# A nanobody against the helical face of a cyanobacterial receiver domain

A glutamine, able both to donate and to accept hydrogen bonds, lay at the heart of the site studied here. It belonged to a CheY-like receiver domain, part of a chemotaxis response regulator from Cyanophyceae that also contains a methylesterase domain. The binder was a nanobody of 114 residues. All structures and binding outcomes described here came from computational prediction, and none was measured.

Target sequence: MAPTKVLIVEDSPVAMEVLQRLFKSTPEVEIVGTARNGQEALAMIPRLNPTVICTDFHMEPIDGLELTKQVMANYPRPILVLSNSVKADDTKNVFALLQAGASDIYPKPLGGEYAEYEAIKQKILSKIKLLSGMSVKARPLN

Starting nanobody: QVQLQESGGGLVQAGGSLRLSCAASGSDDKPDSMGWYRQAPGKQREFVAISVGNYIKYAGSVKGRFTISRDNAKNTVYLQMNSLEPEDTAVYYCNVIVDGGSYWGQGTQVTVSA

Residues were numbered sequentially along each chain, without an antibody numbering scheme. In the starting model, the target's glutamine, Q39, formed hydrogen bonds with binder S33, Y37 and N95 and lay against binder I50, V52 and I97. To one side were the target's P61–I62 loop and helical residues E66 and Q70. To the other, the helix bearing Q39 continued through A43 to R47.

Each trial was built on, and compared with, the best design so far, called the reference. Substitutions always refer to the nanobody.

## The surroundings of target Q39

Trial 1 introduced I50L/I97V, which underperformed the starting design in silico by a wide margin. I50 in CDR2 had rested against target Q39, P61 and I62, and I97 in CDR3 against target Q39, E40 and A43. The variant could not be placed reliably on the target. Both substitutions preserved hydrophobicity, suggesting that shape mattered, although their effects could not be separated.

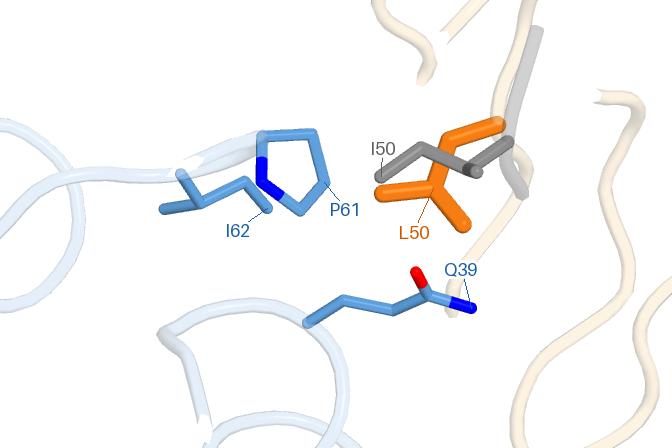
I50L beside target Q39, P61 and I62, with the old side chain in gray, the new one in orange and target residues in blue. In every panel, a dashed line is a polar contact in that particular model; the description keeps to bonds found in a majority of the models.

S33T/N95D, in trial 2, also greatly underperformed in silico. S33 in CDR1 and N95 in CDR3 had each formed a hydrogen bond with target Q39, and no dependable complex was predicted after their replacement. Threonine adds a methyl group, while aspartate trades a hydrogen-bond donor for a negative charge. Either could have upset the polar network.

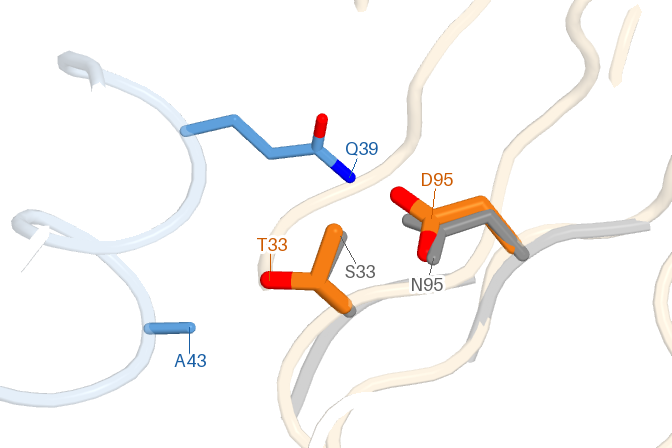
S33T/N95D laid onto the earlier design's pose, with target Q39 and A43.

Trial 3 tested I97Q alone, and it fell far short of the reference in silico. With isoleucine no longer covering target Q39, E40 and A43, the binding mode became uncertain. A flexible, polar amide was probably a poor match for the alanine methyl group and the aliphatic stems of its neighbors.

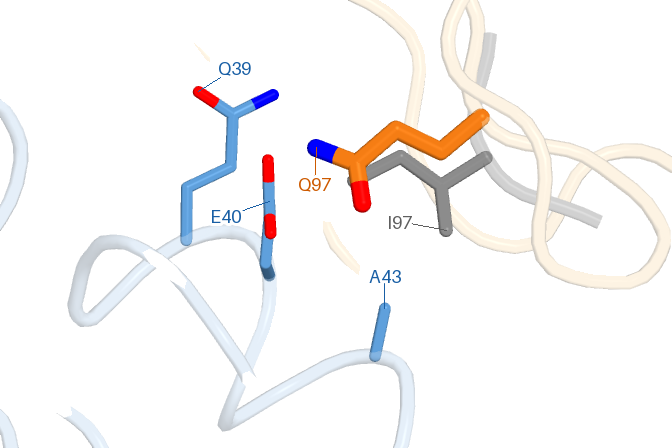
I97Q near target Q39, E40 and A43.

## Target R47 and the CDR2 flank

In trial 4, D99F outperformed the reference in silico. The CDR3 aspartate had only grazed target R47, whereas phenylalanine settled against it. An aromatic ring offers a broad surface to arginine's chain and flat guanidinium group, which may have been worth more than a poorly placed opposite charge. D99F was carried forward.

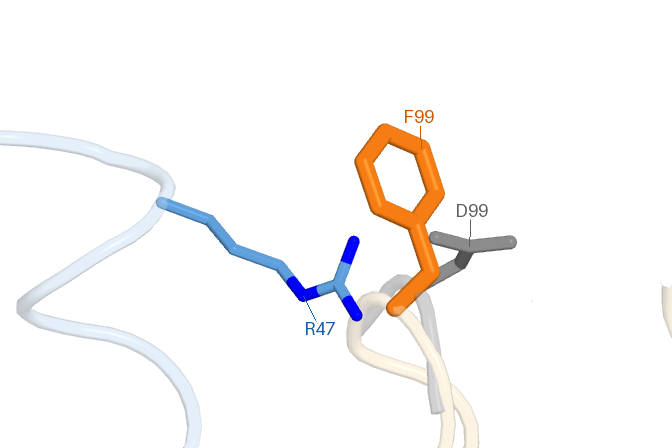
D99F next to target R47.

Trial 5 combined D29A/N95Y and underperformed heavily in silico. In the reference, D29 of CDR1 formed a salt bridge with target R47, but alanine made no persistent contact. At binder position 95, tyrosine exchanged the hydrogen bond to target Q39 for packing against it, and formed hydrogen bonds with target R36 and E40. The new contacts apparently failed to compensate for one or both losses.

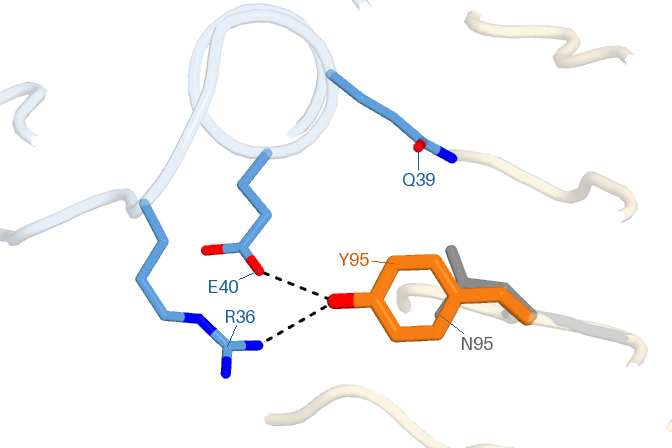
N95Y among target R36, Q39 and E40.

A large in silico deficit followed Y55N/N95D in trial 6. Y55 of CDR2 had lain across target I62, E66 and Q70 and formed a hydrogen bond with E66, a reach that asparagine lacks. The binder's N95, a partner of target Q39, was again made acidic. No trustworthy pose emerged, and either substitution could have been responsible.

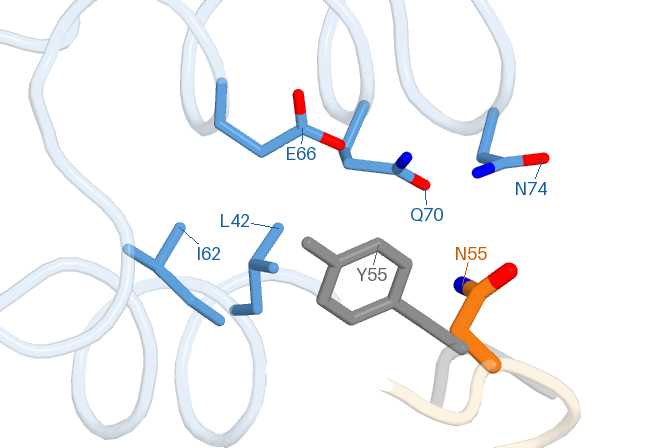
Y55N laid onto the earlier design's pose, with target L42, I62, E66, Q70 and N74.

V52I/S102T outperformed the reference in silico in trial 7. In CDR2, V52 had touched target L42 and A43, while the slightly larger isoleucine met Q39 and L42. CDR3 position 102 merely brushed target R36 and E40, both before and after. A snugger fit at binder position 52 was the likelier explanation, but it was not tested alone. Both substitutions entered the reference.

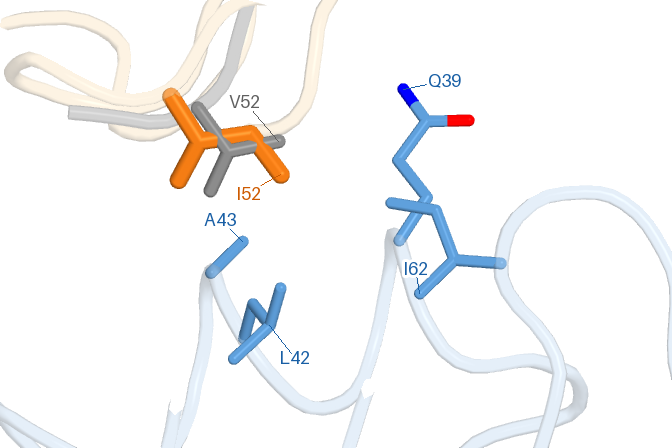
V52I with target Q39, L42, A43 and I62.

## Target A43 and its neighbors

Trial 8 examined I97V by itself, and the variant underperformed in silico. Valine retained contact with target A43 but no longer reached Q39 or E40. Elsewhere, binder T102 gained a hydrogen bond to target E40, and binder D32 lost its packing against target R47. Taken with I97Q, this suggested that position 97 needed both the length and the nonpolar character of isoleucine.

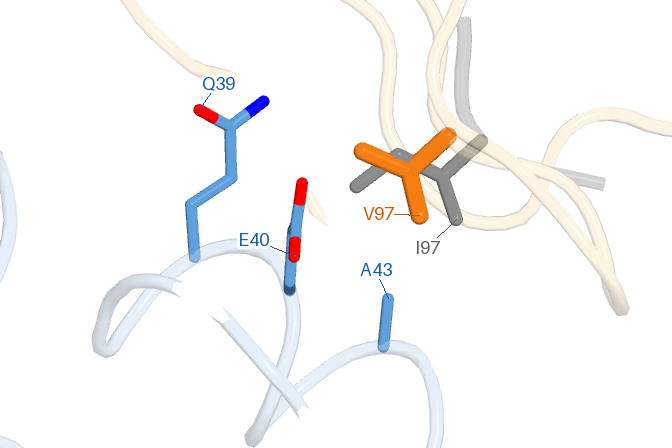
I97V near target Q39, E40 and A43.

With D32Y, in trial 9, the nanobody severely underperformed in silico. D32 of CDR1 had nestled against target A43 and R47 and formed a salt bridge with the arginine. The variant had no well-defined position on the target. Tyrosine removed the charge and added considerable bulk, which may have been hard to accommodate so close to the helix.

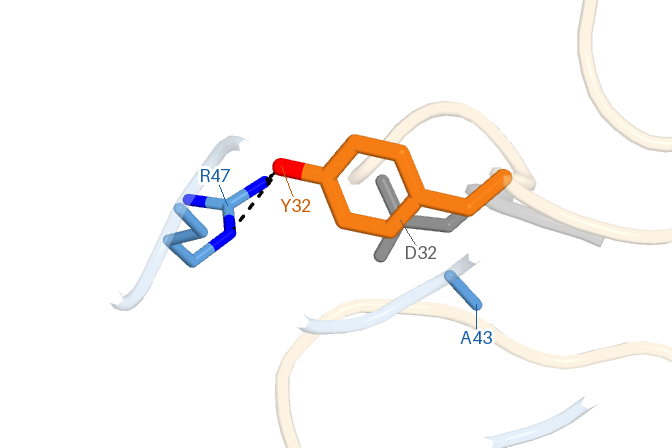
D32Y beside target A43 and R47.

The pair D32E/Y55I underperformed the reference in silico in trial 10. Binder E32 preserved the salt bridge with target R47 and the contact with A43, but no longer packed against the arginine. Binder I55 still touched target L42 and Q70, yet lost the tyrosine's contacts with I62 and E66, including the hydrogen bond. Binder K57 gained packing and a salt bridge with target E66. Losing the tyrosine was a plausible cause of the decline, though the longer acid may have contributed.

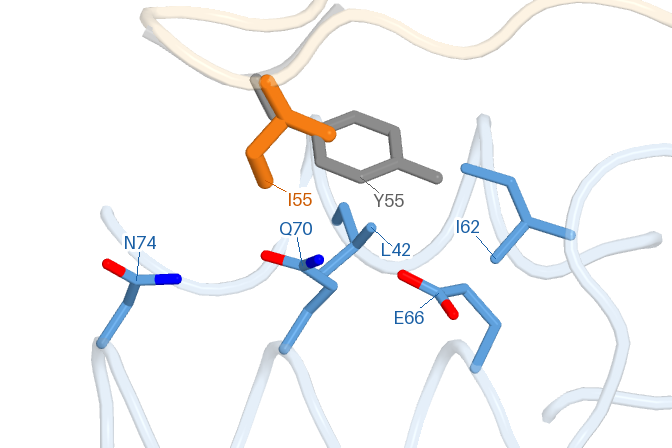
Y55I with target L42, I62, E66, Q70 and N74.

Trial 11, D32P/F99M, roughly matched the reference in silico. Proline stayed against target A43 but gave up the packing and salt bridge with R47. Methionine at binder position 99 maintained contact with target R47 and extended to L48. The salt bridge from position 32 thus appeared dispensable in this combination, perhaps because the added hydrophobic contact offset its loss. The reference was retained.

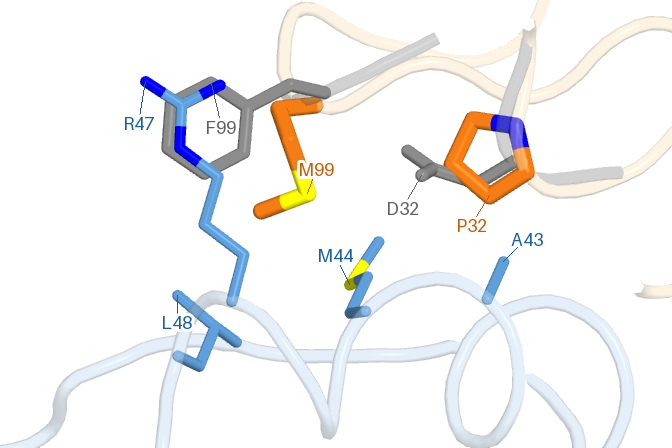
D32P/F99M with target A43, M44, R47 and L48.

## From the P61–I62 loop across to target M44

In trial 12, Y55I/N95W performed far below the reference in silico. It replaced both the tyrosine spanning target L42, I62, E66 and Q70 and the asparagine bonded to target Q39, and no credible complex resulted. Y55I had been compatible with a defined pose in trial 10, so suspicion fell on the bulky tryptophan, although the accompanying substitutions differed.

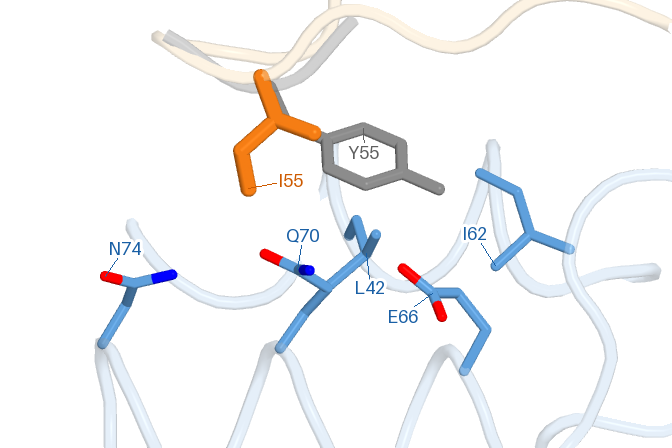
Y55I laid onto the earlier design's pose, with target L42, I62, E66, Q70 and N74.

The single substitution K57L, in trial 13, underperformed sharply in silico. This CDR2 lysine had formed a hydrogen bond with the backbone of target P61 in the starting model, but in the reference it only skimmed target I62. Even so, the leucine variant could not be positioned with confidence. The contacts did not explain so large an effect.

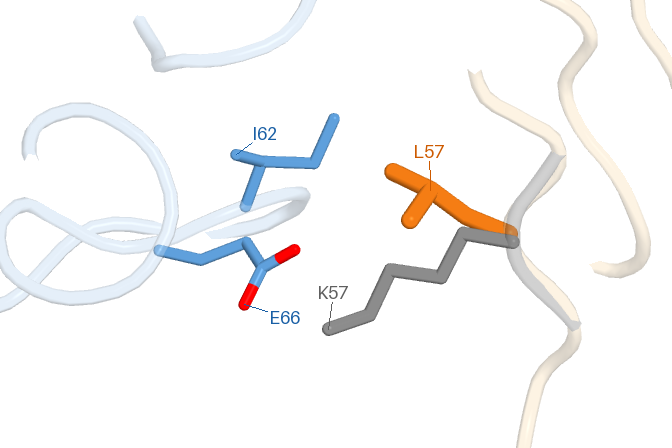
K57L laid onto the earlier design's pose, with target I62 and E66.

Trial 14 brought in D32S/T102N, which underperformed in silico. Serine kept contact with target A43 and formed a hydrogen bond with its backbone, but lost the packing and salt bridge with R47. Binder N102 formed a hydrogen bond with target E40, which threonine had hardly reached. Unlike in trial 11, no added hydrophobic contact accompanied the loss of the salt bridge, and exposed hydrogen bonds, which compete with water, may have been a poor exchange.

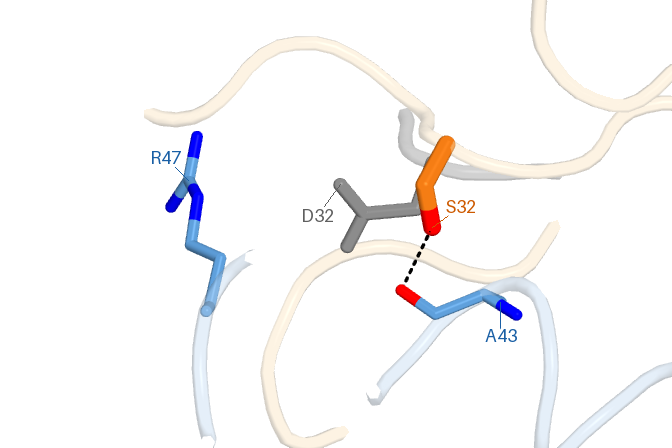
D32S beside target A43 and R47.

For I50P/Y55R in trial 15, the outcome was pronounced underperformance in silico. Binder I50 had covered target Q39 and P61, and binder Y55 the patch formed by target L42, I62, E66 and Q70. The prediction yielded no reliable arrangement for the variant. Proline could have distorted the nanobody's strand, while arginine replaced a rigid ring with a flexible, charged chain.

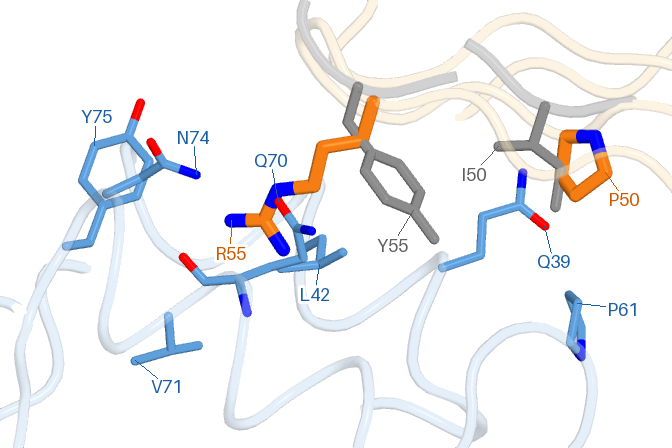
I50P/Y55R laid onto the earlier design's pose, with target Q39, L42, P61, Q70, V71, N74 and Y75.

Trial 16 introduced G100V/G101R, which outperformed the reference in silico. Neither CDR3 glycine had made lasting contact with the target. Valine now leaned against target M44, while the arginine remained free of persistent contacts. Binder F99 additionally reached target M44 and L48, and binder D32 lost its packing against target R47 but kept the salt bridge. A larger hydrophobic patch, a stiffer loop or both could have explained the gain. The pair was carried forward.

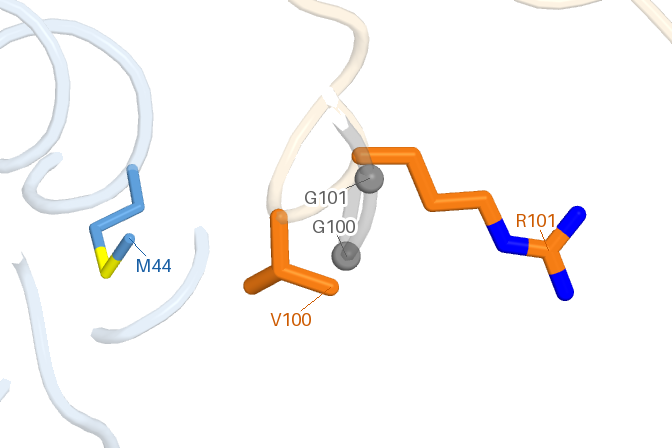
G100V/G101R with target M44.

## The whole interface

The best design was that of trial 16, carrying V52I/D99F/G100V/G101R/S102T. It far outperformed the starting nanobody in silico, and its interface was predicted with confidence.

Final nanobody: QVQLQESGGGLVQAGGSLRLSCAASGSDDKPDSMGWYRQAPGKQREFVAISIGNYIKYAGSVKGRFTISRDNAKNTVYLQMNSLEPEDTAVYYCNVIVFVRTYWGQGTQVTVSA

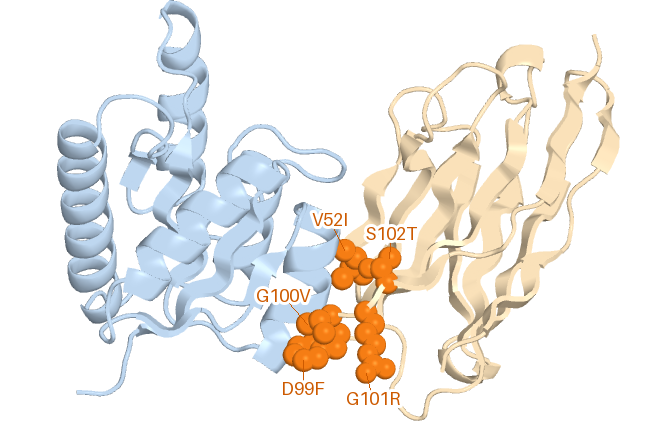
The final complex, with the target in pale blue, the nanobody in pale orange and the side chains that differ from the start as orange spheres.

At the center, the predictions favored surrounding target Q39 with hydrogen-bonding side chains, binder S33, Y37 and N95, alongside isoleucines at 50, 52 and 97. On one flank, they favored binder Y55, which supplied a ring for the patch around target L42 and I62 and a hydroxyl for E66. Binder F47 covered target P61, although it was never varied. On the other flank, they favored hydrophobic residues at binder positions 99 and 100 against target M44, R47 and L48, with binder D29 and D32 nearby to pair with the arginine.

The predictions disfavored a shorter or polar side chain at binder position 97, a bulky ring at 32 and leucine at 57. Every variant that replaced binder I50, Y55 or N95 also underperformed, though each carried a second substitution. Extra hydrogen bonds to target E40 rescued none of the variants that made them. Overall, the models favored preserving the existing partners of target Q39 while extending nonpolar contact along its helix.